Shaping a nanobody against a bacterial Hpt domain

The target was an Hpt domain-containing protein from a Campylobacteraceae bacterium, possibly just one domain of it. The site lay mostly on helices, with a few loop residues alongside.

Target sequence: MKIDIESLAAKLGFENEEVAMLLEMFLETAHASMQALKVAIEMDDFDAIREHAHSIKGSAANLTLEPLYLAAKTLEEAAKAQQAIDYMQHYAQLEALISEISVPEVI

Starting nanobody: QVQLQESGGGLVQAGGSLRLSCVASGRTFDLDLIVWFRQAPGKERKFVAAIIGVATYYAESVKGRFTISRDNAKNTVHLQMNSLKPEDTAVYYCHSNGLDEGEDYWGKGTQVTVSS

Nothing was measured: every structure and outcome here came from a prediction model. Numbering runs sequentially along each chain, not by an antibody scheme. Each design was built on the best one so far, the current lead.

Carrying Y57→R in CDR2, the nanobody was predicted to be a stronger binder than the start. The original could not be placed reliably on the target, whereas R57 lay against target M21 and M25 and formed a salt bridge with E28. Arginine plausibly suited this patch by offering a greasy stem to the methionines and a positive tip to the glutamate. This became the current lead.

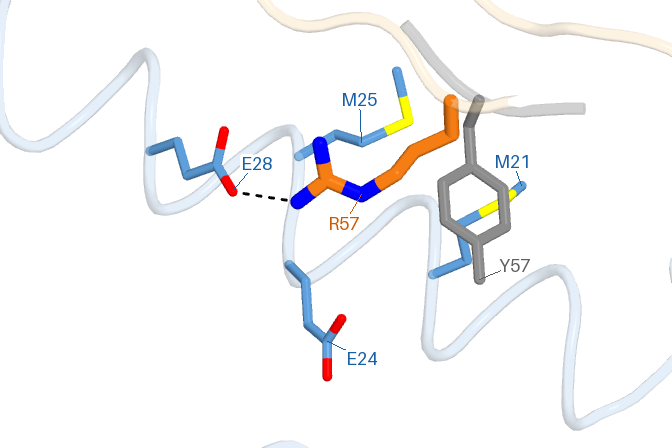
Y57→R, with the old side chain gray, the new one orange, and target M21, E24, M25 and E28 blue. Only one of the repeated predictions is pictured each time, with dashes for its possible hydrogen bonds; some don't hold up in repeat predictions, and the text doesn't count them.

Next came D30→A in CDR1 with T56→P in CDR2, and predicted affinity fell below the lead's. D30 had hydrogen-bonded to target H54 and T56 had grazed M25; afterwards, no dependable pose emerged. Either the missing bond or proline's rigid backbone could have been responsible.

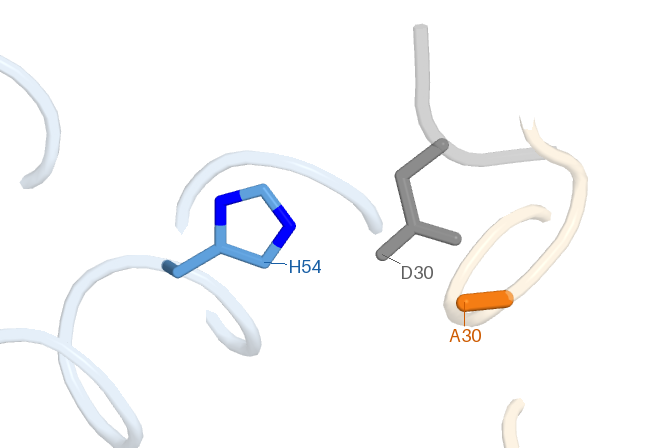
D30→A, overlaid on the earlier pose, near target H54.

With D32→T, A55→H and D100→G, the design was predicted to bind more weakly than the lead. D32 had hydrogen-bonded to target S59, A55 had rested on M25, and D100 had brushed Y69. Placement again became uncertain, leaving the cause unresolved.

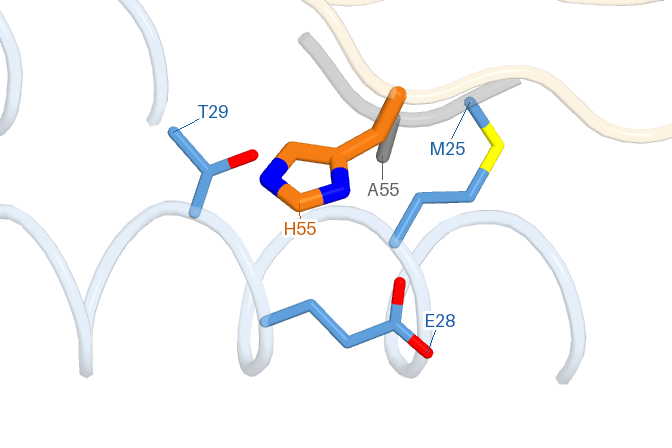
A55→H near target M25, E28 and T29.

Carrying D32→H, G98→D and D104→N, the nanobody was predicted to be a stronger binder than the lead. In CDR1, H32 traded the bond to target S59 for packing on G58 and a backbone hydrogen bond to N62. Glycine leaves a helix surface open, which may have suited a flat ring. In CDR3, D98 remained peripheral and N104 began to skim target K11 and L12. Nanobody L33, V35 and D100 also gained contacts with target L63, L22 and Y69, respectively. All three swaps were kept.

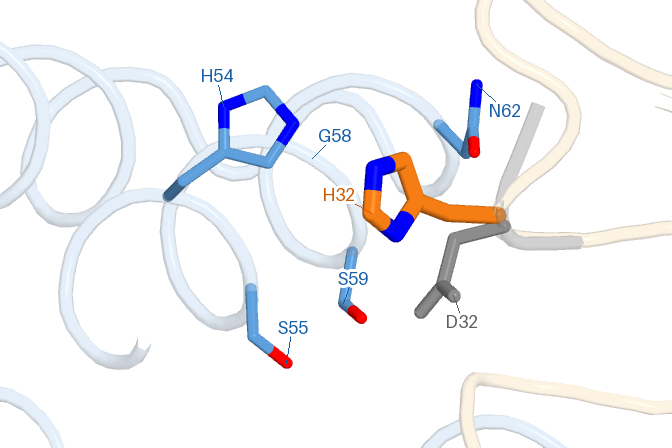
D32→H among target H54, S55, G58, S59 and N62.

Then came S96→D and L99→V in CDR3, and predicted affinity dropped far below the lead's. L99 had nestled against target A61, T64, E66 and Y69, with a backbone-to-backbone hydrogen bond to A61. V99 held no lasting contact, the pose shifted, and nanobody H32 lost its hold on G58 and N62. Valine may have been too short, though D96, still grazing target N62, could share the blame.

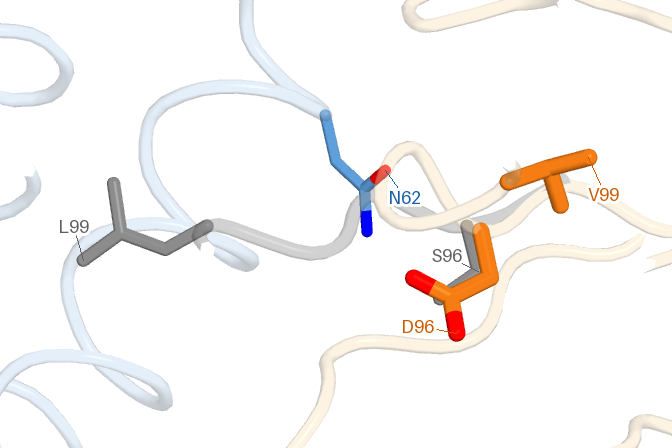
L99→V and S96→D near target N62, with the old binder overlaid on the new pose.

With G53→L and N97→S, the design was expected to bind more strongly than the lead. L53 turned a glancing touch on target T29 into packing, presumably filling space that glycine left empty. S97 gave up contact with target L12 but kept its backbone bond to N62 and added a hydrogen bond to that residue's backbone. Despite some bonds lost elsewhere, both swaps went forward.

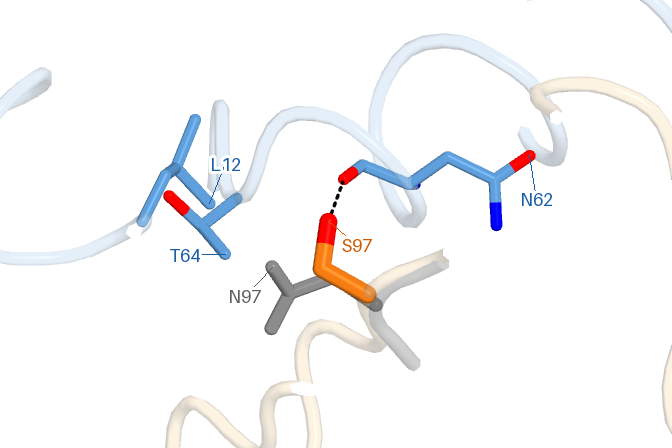
N97→S beside target L12, N62 and T64.

Carrying F29→D in CDR1, the nanobody was modelled as a stronger binder than the lead, and replaced it. F29 had no stable partner, while D29 made a backbone hydrogen bond to target H54. Neighboring D30 gained a salt bridge with target K57, and both D30 and H32 gained backbone bonds to N62, although L33 and V35 lost some packing. The swap may have worked by resettling the loop.

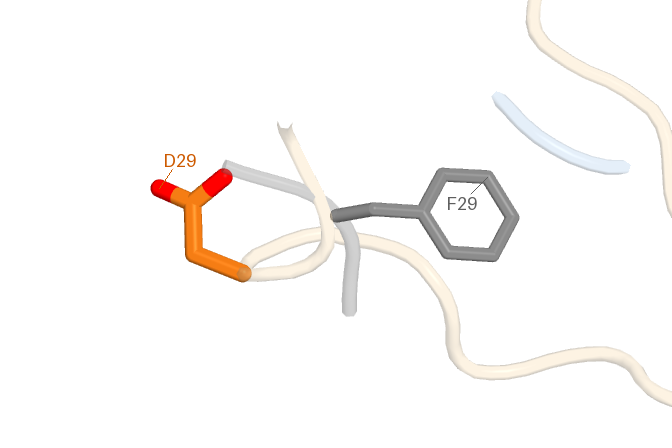
F29→D, with the old binder overlaid on the new pose.

Next was the reversion N104→D, which lowered predicted affinity relative to the lead. N104 had hydrogen-bonded to the backbone of target K11; D104 merely brushed L12 and G13. Aspartate lacks asparagine's hydrogen-bond donor, and its charge may have been unwelcome here. N104 stayed.

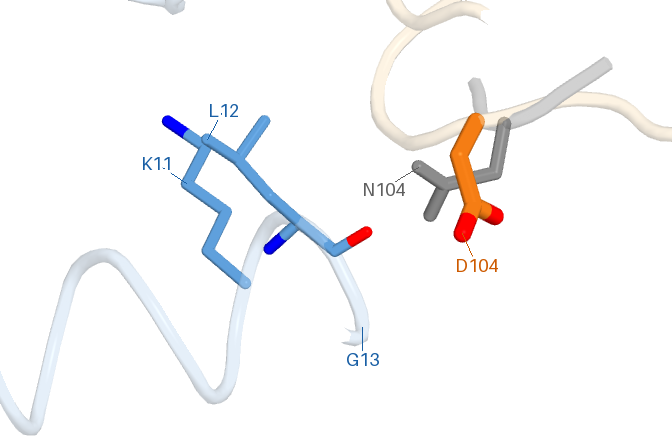
N104→D beside target K11, L12 and G13.

With I34→M and S97→A, the design was predicted to bind more weakly than the lead. Position 34 made no sustained contact either way. A97 kept its backbone bond to target N62 but lost the second bond, and nanobody D30 let go of K57 and N62. The missing hydroxyl was a plausible cause, though M34 could have acted indirectly.

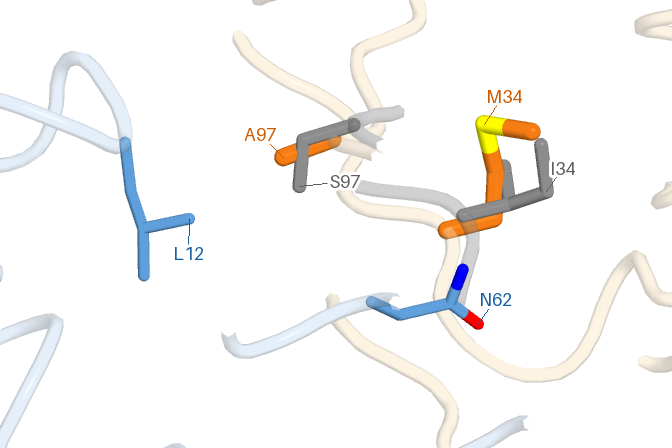
S97→A and I34→M, with target L12 and N62.

Carrying A55→V, the nanobody was predicted to bind about as well as the lead. Valine reached beyond target M25 to E28 and T29, while nanobody L53 lost its packing on target S55. Gain and loss may have cancelled, and A55 stayed.

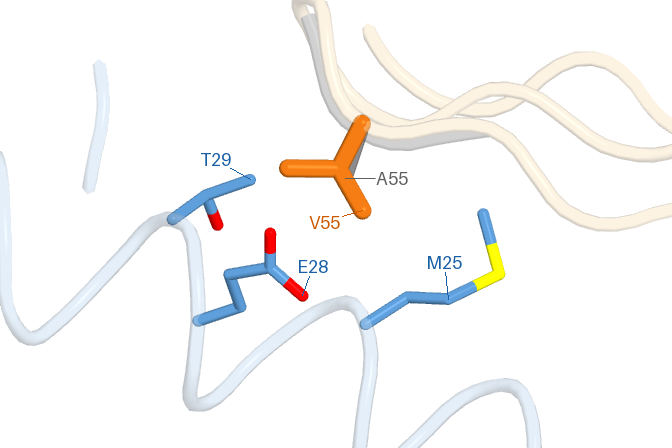
A55→V beside target M25, E28 and T29.

Then came L31→V, I52→L and E103→A, and predicted affinity rose above the lead's. I52 had rested on target M25 alone, but L52 also reached F26 and S59, perhaps because leucine branches farther from the backbone. V31 still only grazed target N62, and position 103 remained without a partner. Nanobody D30 gained packing on G58, and L33 on L22 and L63. L52 was the likeliest contributor, though never tested alone, and all three were kept.

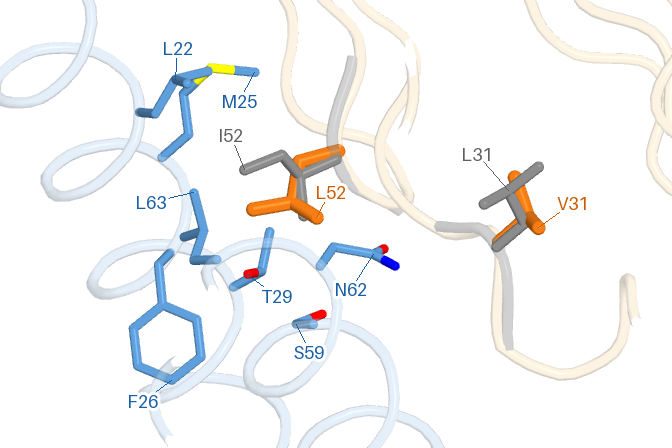
I52→L and L31→V, with target residues including M25, F26, S59 and N62.

With H32→N, D98→S and N104→V, the design was expected to bind about as strongly as the lead, which stayed. N32 preserved packing on target G58 and hydrogen bonds to S55, S59 and N62, while S98 remained marginal. V104 lost the K11 bond but still leaned on target L12, hinting that being uncharged mattered more there than the bond. Nanobody D30 also lost its salt bridge, with no evident net cost.

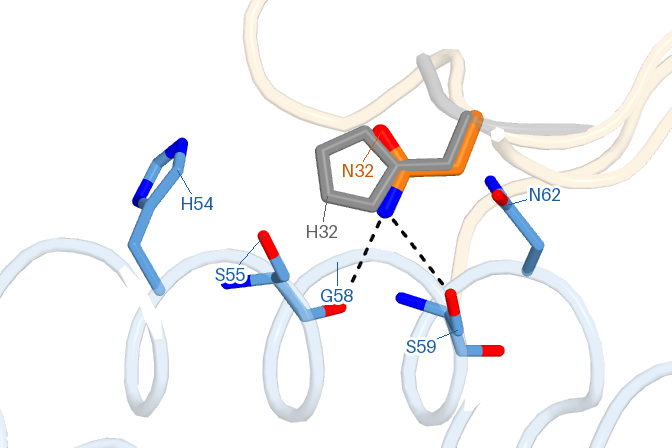
H32→N among target H54, S55, G58, S59 and N62.

Carrying L52→W, the nanobody was predicted to be a far weaker binder than the lead. Tryptophan kept leucine's partners, added target L22, T29, N62 and L63, and hydrogen-bonded to S59. Yet nanobody D30 lost K57 and L33 lost L63. The large ring may have crowded the interface: touching more residues need not mean fitting better.

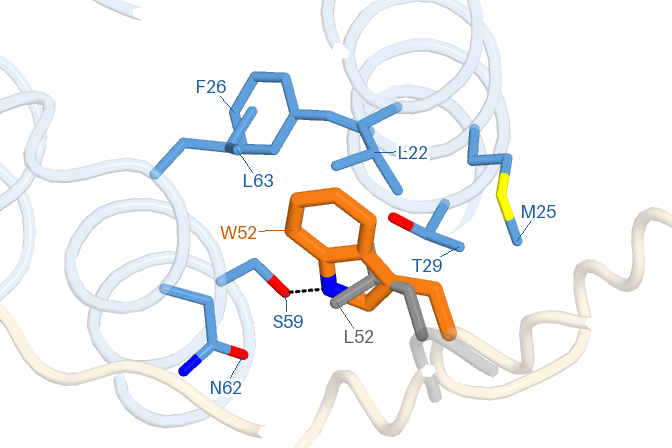
L52→W among target L22, M25, F26, T29, S59, N62 and L63.

Next were L52→H, R57→V and S96→H, which left predicted affinity far below the lead's. H52 bonded to target S59 but put a polar ring against greasy M25 and F26. V57 kept the methionine contacts without the E28 salt bridge, and H96 only skimmed N62. Nanobody D29 and D30 also lost their respective links to H54 and K57. Either CDR2 swap could explain the drop, but neither was isolated.

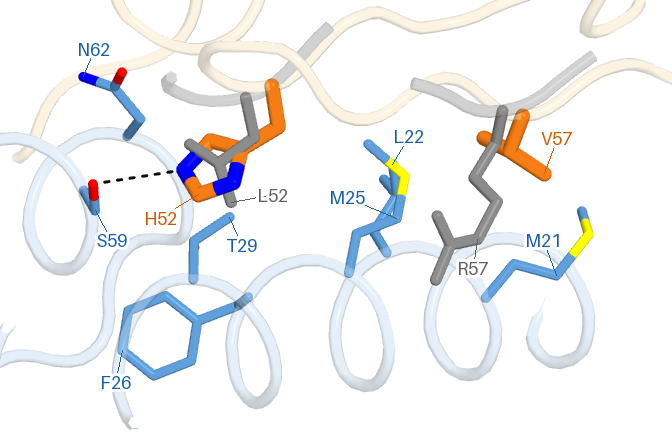
L52→H and R57→V, with target residues including M21, M25, F26 and S59.

With V31→I, the design was predicted to bind about as strongly as the lead. Both side chains only brushed target N62, so the extra carbon apparently had little to do. V31 stayed.

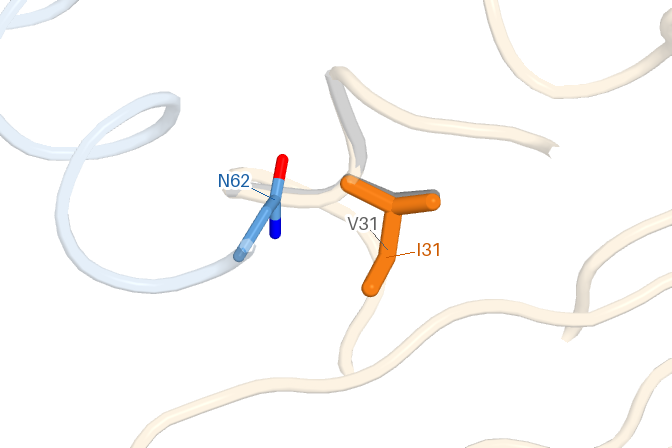
V31→I near target N62.

Carrying R57→K, S97→N and D98→F, the nanobody was expected to be a weaker binder than the lead. Nanobody K57 still lay on the methionines but paired with target E24 instead of E28. N97 regained target L12 while losing the second N62 bond, F98 found little to touch, and nanobody L33 slipped off L22 and L63. The redirected salt bridge and the lost bond were both plausible costs.

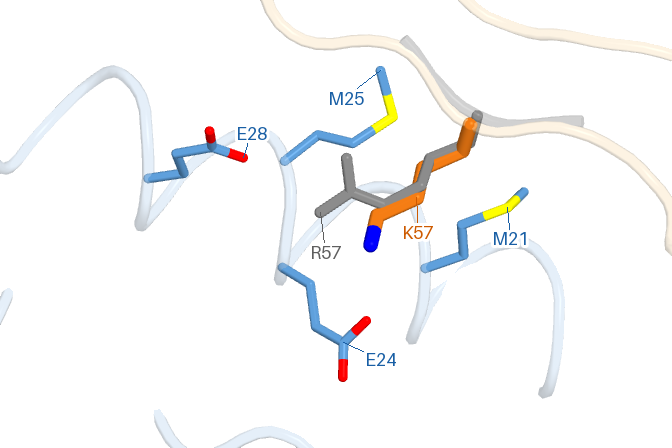
R57→K beside target M21, E24, M25 and E28.

Then came H32→A, A50→V and S96→R, and predicted affinity fell relative to the lead. A32 sat on target G58 and S59 but lost histidine's packing on H54 and S55 and its bonds to the S55 and S59 backbone. V50 spread from target M25 to M21 and L22, and R96 merely grazed N62. Nanobody D30 lost K57 and L33 lost L22. Removing the ring's hydrogen bonds may have outweighed the added packing.

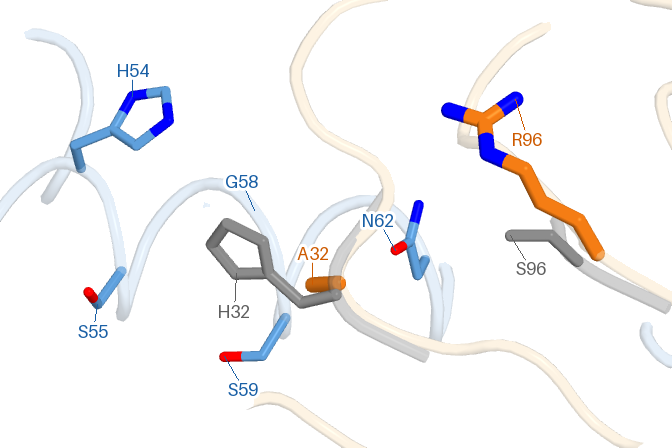
H32→A and S96→R, with target H54, S55, G58, S59 and N62.

The best design overall was the lead established by L31→V, I52→L and E103→A. It also carried F29→D, D32→H, G53→L, Y57→R, N97→S, G98→D and D104→N. Its interface was modelled with confidence, and it was predicted to bind far better than the start.

Final nanobody: QVQLQESGGGLVQAGGSLRLSCVASGRTDDVHLIVWFRQAPGKERKFVAAILLVATRYAESVKGRFTISRDNAKNTVHLQMNSLKPEDTAVYYCHSSDLDEGANYWGKGTQVTVSS

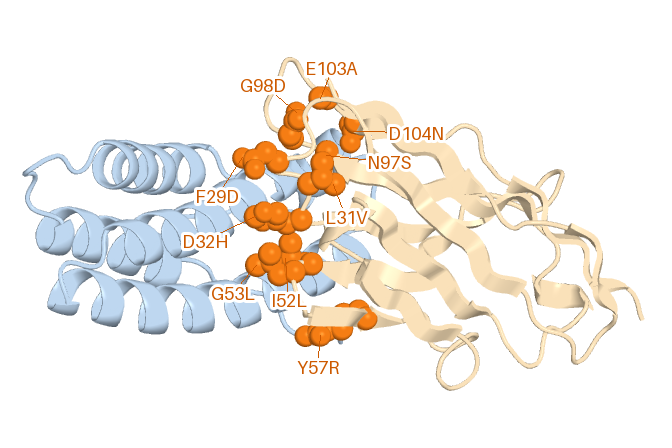
The final complex, with the target pale blue, the nanobody pale orange and the changed side chains as orange spheres.

The predictions favored covering the target's M21, M25, F26 and T29 with small to medium hydrophobic side chains, here nanobody A50, L52, L53 and A55, plus an arginine at 57 to reach E28. From target H54 to N62, they favored polar partners: nanobody D29 and D30, histidine or possibly asparagine at 32, and serine at 97. Nanobody L33 and L99 supplied further packing, F37, F47 and H95 covered target F14, E18 and M21, and position 104 did best uncharged.

The clearest things to avoid were tryptophan at nanobody position 52 and aspartate at 104. Designs that shortened L99, replaced R57 or S97, put histidine at 52 or enlarged S96 also fared worse in the predictions, though always alongside other swaps.